The target is an antibiotic biosynthesis monooxygenase from an unclassified Mycobacterium, and the sequence shown may be only one domain of it. The binder is an antibody Fv, a heavy and a light variable domain.

Target sequence: MPVTVLLELRFKPDAVSQGRELMQRTLQVTRGFEGNLRTDVLIDQDDEAHWIVYEEWATVEHDEAYRAFRAGEGKVTELPPLLAAPPAKTRYETADV

Starting binder: VH: QVQLVQSGAEVKKPGSSVKVSCKASGGSISNLNISWVRQAPGQGLEWMGWILSAFGETNYAQKFQGRVIITADESSNTAYMELNSLKSEDTAVYYCAKLSGAGSSSSSSELAITFDIWGQGTMVTVSS VL: DIVLTQTPLSLPVSLGDQASISCRSSQSLVDSNGNNYLHWYLQKPGQSPKLLIYKGSNRASGVPDRFSGSGSGTDFTLKISRVEAEDLGVYFCSQTFDLLTITFGAGTKLELK

The two are predicted to dock like this:
């Protein structure tokens, strides 16, 4: 059953360019990771520093394997210094409404 | 609405370890950013580290690097802080605190990086 | 690490006095949009700390108007216009400009003369 993950990022205003470059490299790995169906970056039209990374994964297990990678070997240590707020992540299931 | 409830007081010998728990209610630990802060008797607040649930990433203050392990367990909805090789100067009240941040809701445009919700504290006493 | 220096460390007052507490940072805490990553907490005796002021000057929910925060960059001030008994305790400033290393000031104890 596919799952959707929204990752909210808030960059410091003077770190947006660095954030773009970092996330381009980071999300290349994400898009190639087993079970990633889709990864899009949505940028707030009123605030270029406010991003939603929209992710679709084939199963919960695929999402969990990816997070385990990022918690360890794939840790993105360059990201926290660029942020104005800690990242927020929420996993969703698709509803038939 | 999130609440953090910590485990009870502990008395430990030097050289041992302590693991303090921080159970969340009113929200899932997998969606929270948890920081640990301690306070020695009569002294100020000292940040120890955080776990950012979005990545599972941890980071520790330099003073505690190599001695502290911060984890979160989704199945029990609980965060943990383990401090190894205890010394008498580790006698303190240990707090877990929710680190506020960007939510997935568009209604929270004023999010700030603060410790907005605190556990009640856990006294850890290290004595021979 | 960003060092926060609070003065005074102890501030004896009478009820109804005006109180002023300073927090000075070893590095600037303001971004290019004017956001200050400096916050104030109050810890009453026997309690966990509570957020009082965020981003230099914004009162947290439920905080009375007698509390005000000011300053920018490296110099910040917390003022209490008329001290009440419930305001007694220890005030801490904290910075989150560097998420890799969050730091606190040493605290200012507001106490009765």
């Amino acid at each position: 059953m596919p799952v959707t993950v929204l990752l909210e990022l808030r960059f410091k205003p003077d770190a947006v360019s660095q954030g773009r470059e970092l996330m381009q490299r980071t999300l290349q790995v994400t898009r190639g990771f087993e079970g990633n169906l889709r990864t899009d970056v949505l940028i707030d039209q009123d605030d270029e520093a406010h991003w939603i990374v929209y992710e679709e994964w084939a199963t919960v297990e695929h999402d969990e394997a990816y997070r385990a990678f990022r918690a360890g070997e794939g840790k993105v240590t360059e990201l926290p210094p660029l942020l104005a707020a800690p990242p927020a992540k929420t996993r969703y299931e698709t509803a038939d409404v | 609405q999130v609440q953090l409830v910590q485990s009870g007081a502990e008395v430990k010998k030097p050289g041992s370890s302590v693991k303090v728990s921080c159970k969340a209610s009113g929200g899932s630990i997998s969606n929270l950013n948890i920081s640990w802060v301690r306070q020695a008797p009569g002294q100020g607040l000292e940040w120890m580290g955080w776990i950012l649930s979005a990545f599972g990433e941890t980071n520790y203050a330099q003073k505690f690097q190599g001695r502290v392990i911060i984890t979160a367990d989704e199945s029990s909805n609980t965060a943990y802080m383990e401090l190894n090789s205890l010394k008498s100067e580790d006698t303190a009240v240990y707090y877990c605190a929710k680190l506020s941040g960007a939510g997935s809701s568009s209604s929270s445009s004023e999010l700030a990086i603060t410790f907005d919700i605190w556990g009640q504290g856990t006294m850890v006493t290290v004595s021979s | 690490d960003i060092v926060l220096t609070q003065t005074p460390l102890s501030l004896p007052v009478s009820l109804g006095d005006q109180a002023s507490i300073s927090c000075r940072s070893s590095q600037s805490l303001v971004d290019s949009n004017g956001n200050n990553y400096l916050h104030w907490y109050l810890q009453k005796p026997g309690q966990s700390p509570k957020l009082l002021i965020y981003k230099g000057s914004n009162r947290a929910s439920g905080v009375p108007d007698r509390f005000s925060g000011s300053g920018s960059g490296t110099d910040f001030t917390l003022k209490i216009s008329r001290v009440e008994a419930e305001d007694l305790g220890v005030y801490f400033c904290s910075q989150t400009f560097d998420l890799l290393t969050i730091t606190f000031g040493a605290g200012t104890k507001l106490e009765l003369k």

Binder residues carry the prefix H: for the heavy chain or L: for the light chain, and target residues are called the target's. Numbering simply runs along each chain as shown, so it won't match standard antibody schemes.

Everything below, structures and outcomes alike, was predicted by a computer model, and none of it has been tested in the lab.

The antibody was modelled on a surface rich in proline and alanine. At its center lay a loop running from the target's L83 through P87, next to a short helical stretch with P80 and P81. Around them sat K75 and L79, the strand residues L7, R10, A88 and K89, and a loop with K12 and P13. So the site was largely greasy, with charged residues set around it.

The starting antibody used both chains here. H:N33 packed on P86 and hydrogen-bonded to the backbone of P87. H:W50 and L:L100 covered P80, H:F55 reached L7 and L79, and H:I113 lay on A84, A85 and P86. On the light chain, L:F97 held K12 through a backbone hydrogen bond.

Each candidate below was the parent, meaning the best design so far, plus one or two mutations. A candidate became the new parent only if it was predicted to do better.

## S to L at position H:104

Swapping in L at position 104, in the third heavy-chain loop (CDR-H3), was predicted to leave the antibody an equally good binder of the target. The parent stayed as it was. The serine had only grazed the target's E8. The leucine packed on E8 and I52, and H:F55 picked up contacts with L9 and L83. Those extra contacts brought no predicted gain, perhaps because a greasy side chain gets little from lying against a charged glutamate.

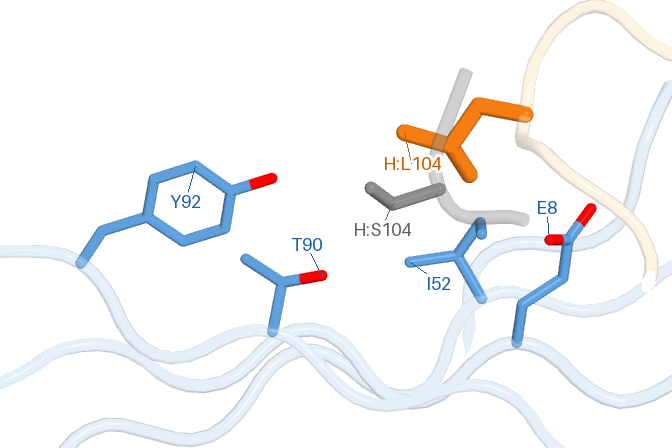
H:S104L beside the target's E8, I52, T90 and Y92, with the old side chain in gray, the new one in orange and the target in blue. Here and below, any dashes link polar atoms that lie close in one sampled model; the text counts only contacts that most of the models share.

## L to W at position H:52

Relative to the parent, L to W at position 52 in CDR-H2 was predicted to favor complex formation with the target, and it was carried forward. The leucine had packed on the target's P87 alone. The tryptophan spread over P80, L83, P86 and P87. A broad aromatic ring probably suits this cluster of prolines better than a smaller side chain. Nearby, H:A102 gained a backbone hydrogen bond to R10, while H:I113 lost its packing on P86.

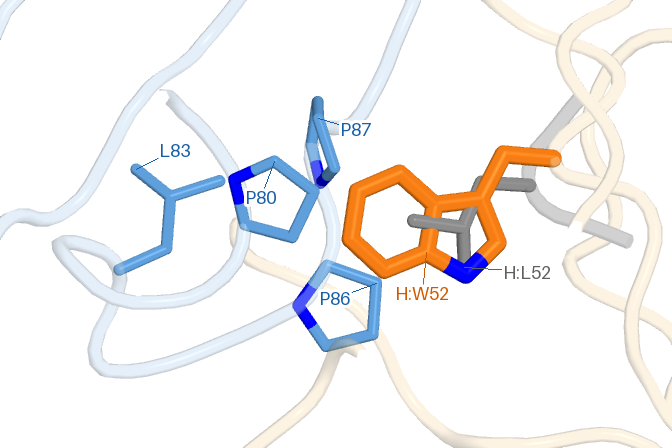
H:L52W beside the target's P80, L83, P86 and P87.

## A to S at position H:112

The next candidate carried A to S at position 112, late in CDR-H3, and its predicted binding was on par with that of the parent, which was kept. Neither the alanine nor the serine made a steady contact with the target. A small change in a side chain that touches nothing would be expected to matter little.

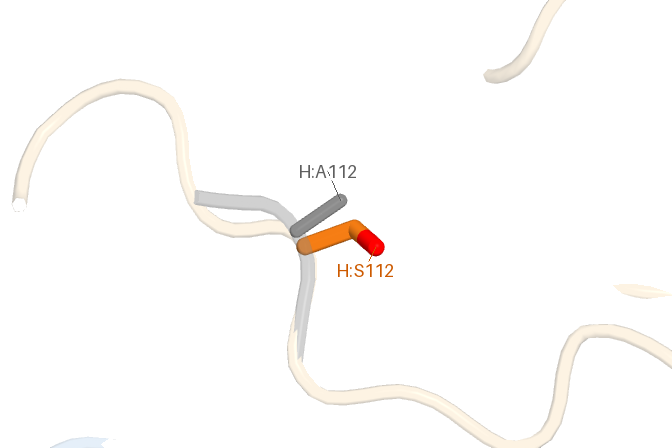
H:A112S, with no target residue close enough to be drawn.

## A to P at position H:102

Swapping in P at position 102 of CDR-H3 was predicted to leave a weaker binder of the target, so the parent stayed. In the parent, H:A102 packed on the target's E8, R10 and P87, and its backbone hydrogen-bonded to R10 and to the backbone of P86. The proline still packed on E8 and R10, and now on A85, but both hydrogen bonds were gone. Proline is rigid and lacks the backbone N–H of other residues, which probably made it a poor stand-in where the backbone itself was doing the holding.

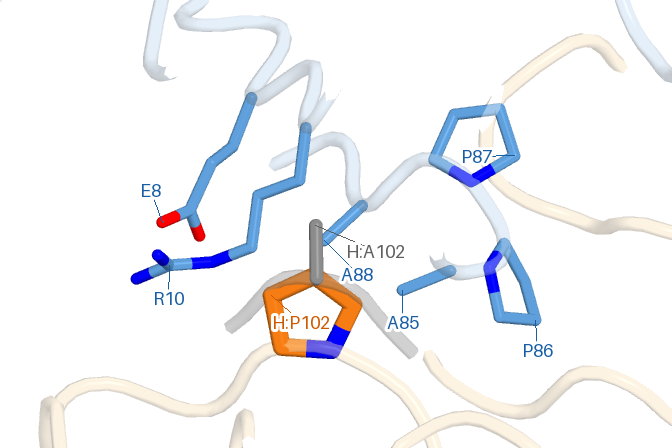
H:A102P beside the target's E8, R10, A85, P86, P87 and A88.

## S to G at position H:107

Relative to the parent, S to G at position 107 in CDR-H3 was predicted to leave complex formation with the target unaffected, and the parent was kept. The serine had only brushed the target's R10, and the glycine made no steady contact. L:L99 also lost its packing on P86, yet the prediction hardly moved. Most likely the serine had been contributing little to begin with.

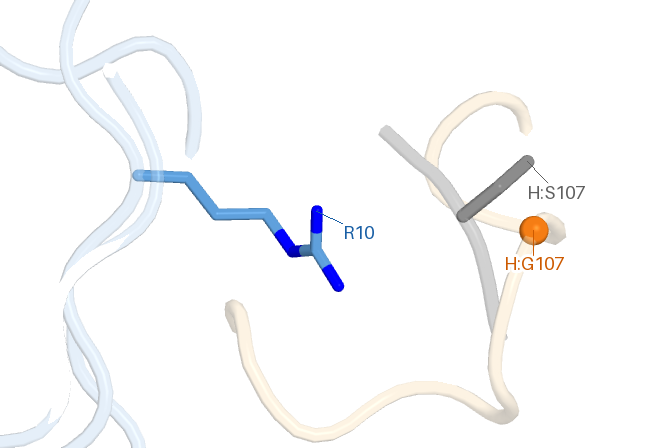
H:S107G beside the target's R10.

## F to Q at position H:55, with L to V at position H:111

This candidate paired a CDR-H2 mutation with one in CDR-H3, and its predicted binding was weaker than that of the parent, which stayed in place. H:F55 had packed on the target's L7, L79 and P87. The glutamine kept L7 and P87 but lost L79. At position 111, leucine and valine both packed on R10. L:L99 also lost its contacts with L83, A85 and P86. A polar glutamine is probably a poor match for a greasy patch, though the two mutations came together and can't be judged separately.

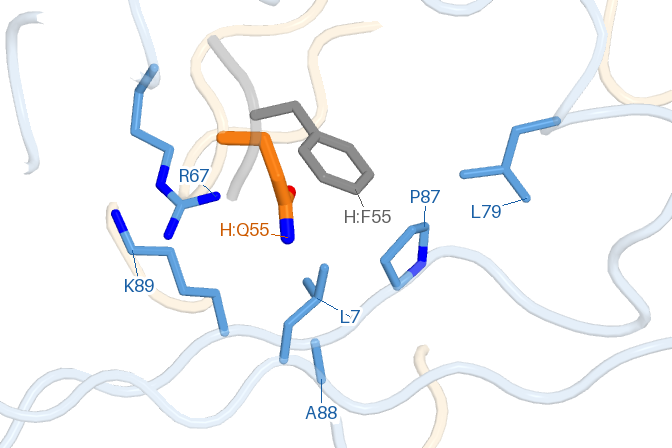
H:F55Q beside the target's L7, R67, L79, P87, A88 and K89.

## G to V at position H:101

Swapping in V at position 101 of CDR-H3 was predicted to leave a far weaker binder of the target, and the parent was kept. Residue 101 itself had only skimmed A85 and P86, and the valine still skimmed A85. The larger change was next door, where H:A102 lost its packing on E8 and R10 and its backbone hydrogen bond to R10. Valine is bulkier than glycine and allows the backbone less freedom, so it may have pushed the loop out of the shape its neighbor needed. A new backbone hydrogen bond from H:S108 to D47 did not make up for that.

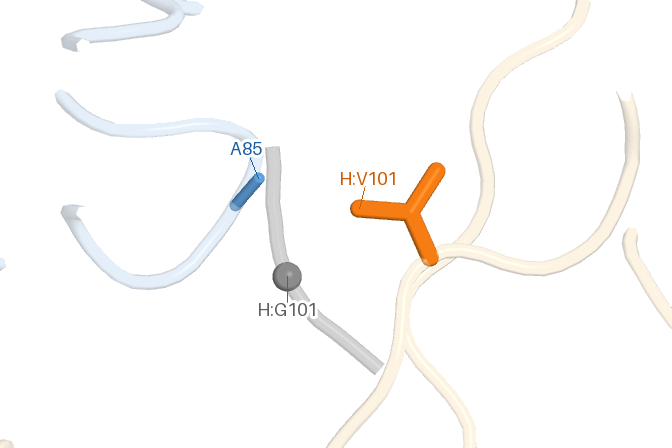
H:G101V beside the target's A85, with the old binder laid onto the new pose.

## D to L at position L:98

Relative to the parent, D to L at position 98 in the light chain's third loop (CDR-L3) was predicted to disfavor complex formation with the target. The parent stayed. The aspartate had only grazed the target's P81, and the leucine had no steady contact at all. L:Y37 also lost its packing on K12. These are small changes, and the contacts don't really explain the drop.

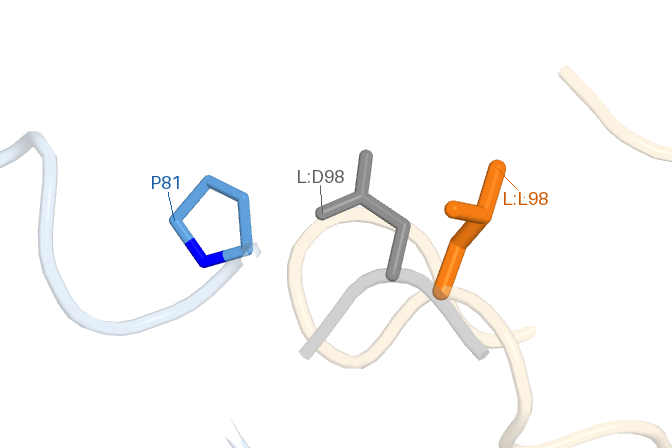
L:D98L beside the target's P81.

## D to A at position L:98, with L to I at position L:100

Here two CDR-L3 residues changed at once, and the candidate's predicted binding was weaker than that of the parent, which was kept. The alanine at 98 lost the aspartate's slight contact with P81. At 100, the leucine had packed on the target's P80, while the isoleucine found no steady contact. Isoleucine is just as greasy but branches closer to the backbone, so its shape may not have reached the proline. L:S32 gained a hydrogen bond to D14, but L:L99 lost P86. Which mutation did the harm can't be told from this pair.

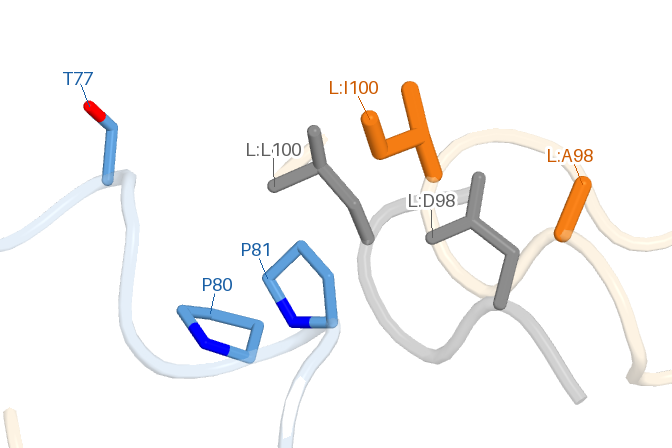
L:D98A and L:L100I beside the target's T77, P80 and P81.

## S to M at position H:108

Swapping in M at position 108 of CDR-H3 was predicted to leave a weaker binder of the target, so the parent stayed. The serine had lightly touched the target's R10 and D47. The methionine packed on R10, but on the light chain L:Y37 lost K12 and L:L99 lost P86. A long, greasy side chain is probably a poor fit between two charged residues.

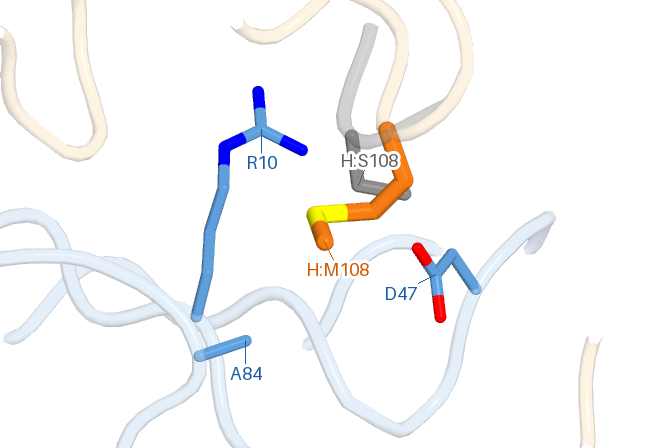
H:S108M beside the target's R10, D47 and A84.

## N to I at position H:33, with S to G at position H:100

Relative to the parent, this pair, one mutation in CDR-H1 and one in CDR-H3, was predicted to strongly disfavor complex formation with the target. The parent was kept. The isoleucine still packed on P86, but the asparagine's hydrogen bond to the backbone of P87 was gone. Residue 100 grazed P86 either way. The whole antibody shifted on the target, and H:W52 and H:L99 both lost P86. The bulky, branched isoleucine may have been too much for this spot, though the glycine could have contributed as well.

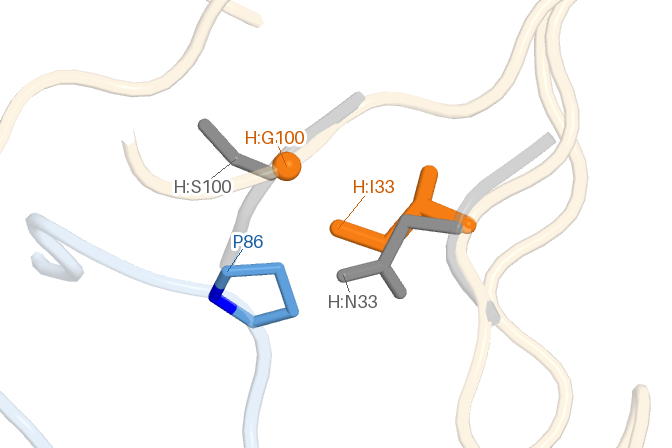
H:N33I and H:S100G beside the target's P86, with the old binder laid onto the new pose.

## L to M at position L:99

This candidate had M in place of L at position 99 in CDR-L3, and its predicted binding was weaker than that of the parent, which stayed. The leucine had packed on the target's L83, A85 and P86, and the methionine kept only P86. Both side chains are greasy, so the likelier problem is shape: methionine is longer and more flexible, and here it covered less.

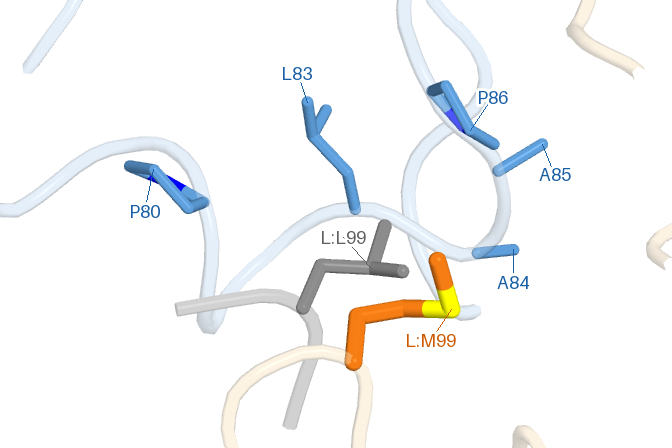
L:L99M beside the target's P80, L83, A84, A85 and P86.

## E to M at position H:57

Swapping in M at position 57 of CDR-H2 was predicted to leave a stronger binder of the target, and it was carried forward. The glutamate had packed on the target's K75. The methionine kept that contact and added V76, T77 and P80. A long, greasy side chain probably suits this mostly uncharged stretch better than a charged one. Around it, H:F55 gained V76, and the backbones of H:G56 and A71 formed a hydrogen bond.

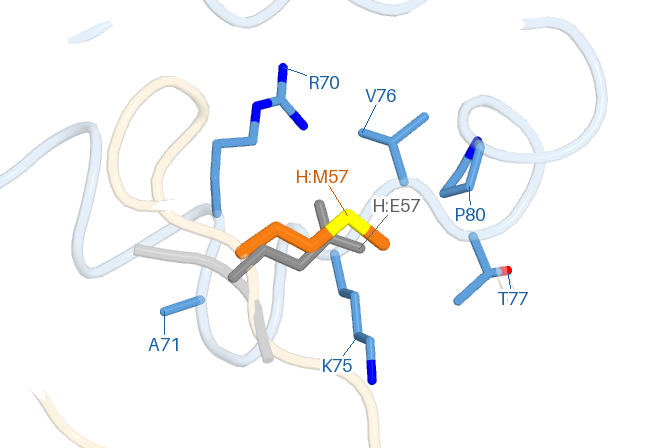
H:E57M beside the target's R70, A71, K75, V76, T77 and P80.

## E to S at position H:110

Relative to the parent, E to S at position 110 in CDR-H3 was predicted to leave complex formation with the target unaffected, and the parent stayed. Neither side chain made a steady contact. Even removing a full negative charge made no clear difference, presumably because it sat away from the target.

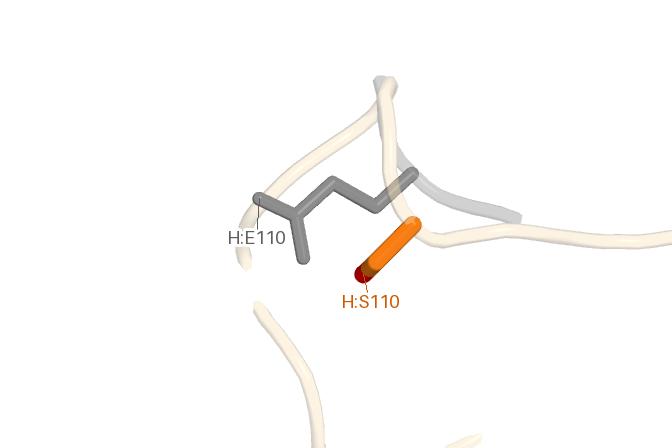
H:E110S, with no target residue close enough to be drawn.

## F to L at position H:55, with L to N at position L:99

This candidate changed one residue in each chain, and its predicted binding was stronger than that of the parent. Both mutations were carried forward. H:F55 had packed on the target's L7, V76 and L79; the leucine packed on L79 and P87. L:L99 had packed on P80, L83 and A85, while the asparagine kept P80 and hydrogen-bonded to the backbones of P80 and L83. Asparagine's polar side chain can pair with exposed backbone in a way leucine's cannot, which may have helped. Still, the gain belongs to the pair, since neither mutation was tried alone.

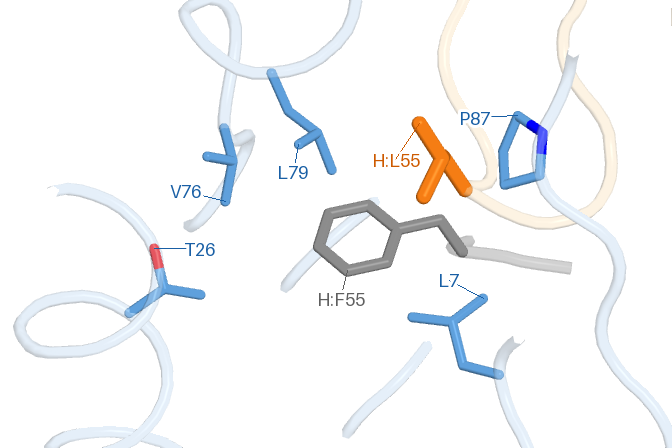
H:F55L beside the target's L7, T26, V76, L79 and P87.

## N to A at position H:33

Swapping in A at position 33 of CDR-H1 was predicted to leave a stronger binder of the target, and it was carried forward. By this stage the asparagine was packing on P86 without its earlier hydrogen bond to P87. The alanine packed on P86 too, and nearby H:N31 gained a hydrogen bond to the backbone of the target's K89. A small, uncharged side chain may simply sit more comfortably against the proline than a polar one with nothing to pair with.

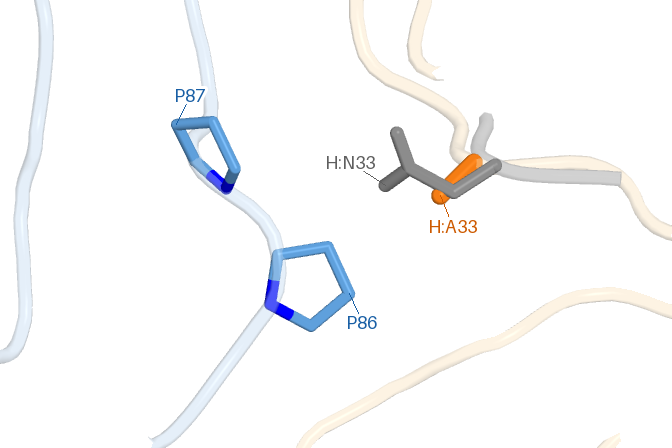
H:N33A beside the target's P86 and P87.

## L to I at position H:55

Relative to the parent, L to I at position 55 in CDR-H2 was predicted to leave complex formation with the target unaffected, and the parent was kept. The leucine had packed on L79 and P87; the isoleucine packed on L7 and P87. One greasy contact was traded for another, which fits a result with no clear change.

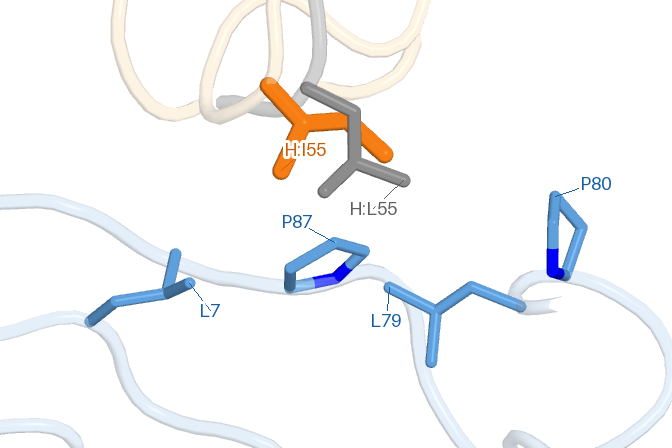
H:L55I beside the target's L7, L79, P80 and P87.

## I to S at position H:113

The last candidate carried I to S at position 113, near the end of CDR-H3, and its predicted binding was weaker than that of the parent, which was kept. The isoleucine had packed on the target's A84, A85 and P86. The serine replaced all that with one hydrogen bond to the backbone of A84. Losing a greasy side chain from a greasy surface probably cost more than the new bond returned. H:N31 also lost its hydrogen bond to K89, and H:S108 lost its bond to R10.

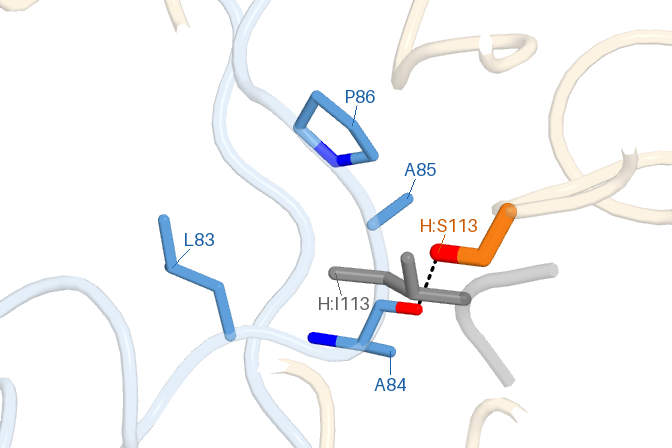
H:I113S beside the target's L83, A84, A85 and P86.

## The final design

The best design was therefore the parent that came out of the N to A mutation at H:33. It differed from the start by five mutations: H:N33A, H:L52W, H:F55L, H:E57M and L:L99N. It was predicted to bind far better than the starting antibody, with a confidently modelled interface.

Final binder: VH: QVQLVQSGAEVKKPGSSVKVSCKASGGSISNLAISWVRQAPGQGLEWMGWIWSALGMTNYAQKFQGRVIITADESSNTAYMELNSLKSEDTAVYYCAKLSGAGSSSSSSELAITFDIWGQGTMVTVSS VL: DIVLTQTPLSLPVSLGDQASISCRSSQSLVDSNGNNYLHWYLQKPGQSPKLLIYKGSNRASGVPDRFSGSGSGTDFTLKISRVEAEDLGVYFCSQTFDNLTITFGAGTKLELK

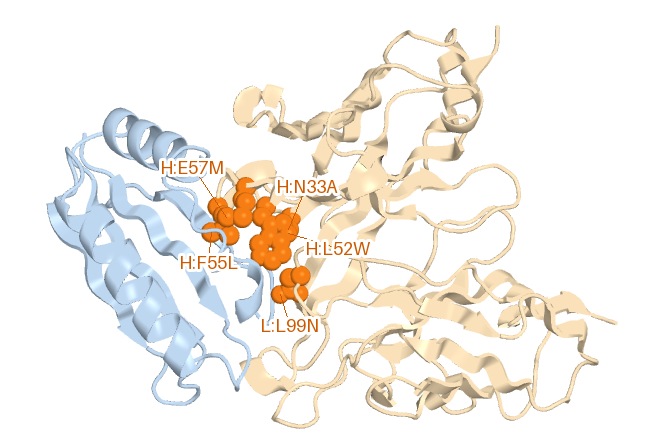
The whole final complex, with the target in pale blue, the binder in pale orange and the side chains that differ from the start as orange spheres.

## What this target wants from a binder

The predictions favor a greasy heavy-chain surface against the target's prolines and alanines. At H:52, a broad aromatic did better than leucine. At H:57, a long, uncharged methionine did better than glutamate. H:55 seems to want a greasy residue: leucine and isoleucine came out level, and glutamine fared worse, though it was paired with another mutation. H:113 favors isoleucine over serine, and H:33 favors something small. Isoleucine did badly there, but only alongside a second change.

Parts of CDR-H3 matter for their backbone. The predictions favor keeping glycine at H:101 and avoiding proline at H:102, where contact with R10 and E8 is easily lost. At H:108, beside R10 and D47, small and polar serine was favored over methionine.

On the light chain, asparagine at L:99 looks promising for its hydrogen bonds to the backbones of P80 and L83, but it was only tested together with H:F55L. Methionine there did worse than leucine. Aspartate at L:98 is best left alone, even though its contacts don't show why, and leucine at L:100 is the safer choice against P80.

Positions H:104, H:107, H:110 and H:112 tolerated the single mutations tried. They offer room to adjust other properties, but little sign of a route to stronger predicted binding.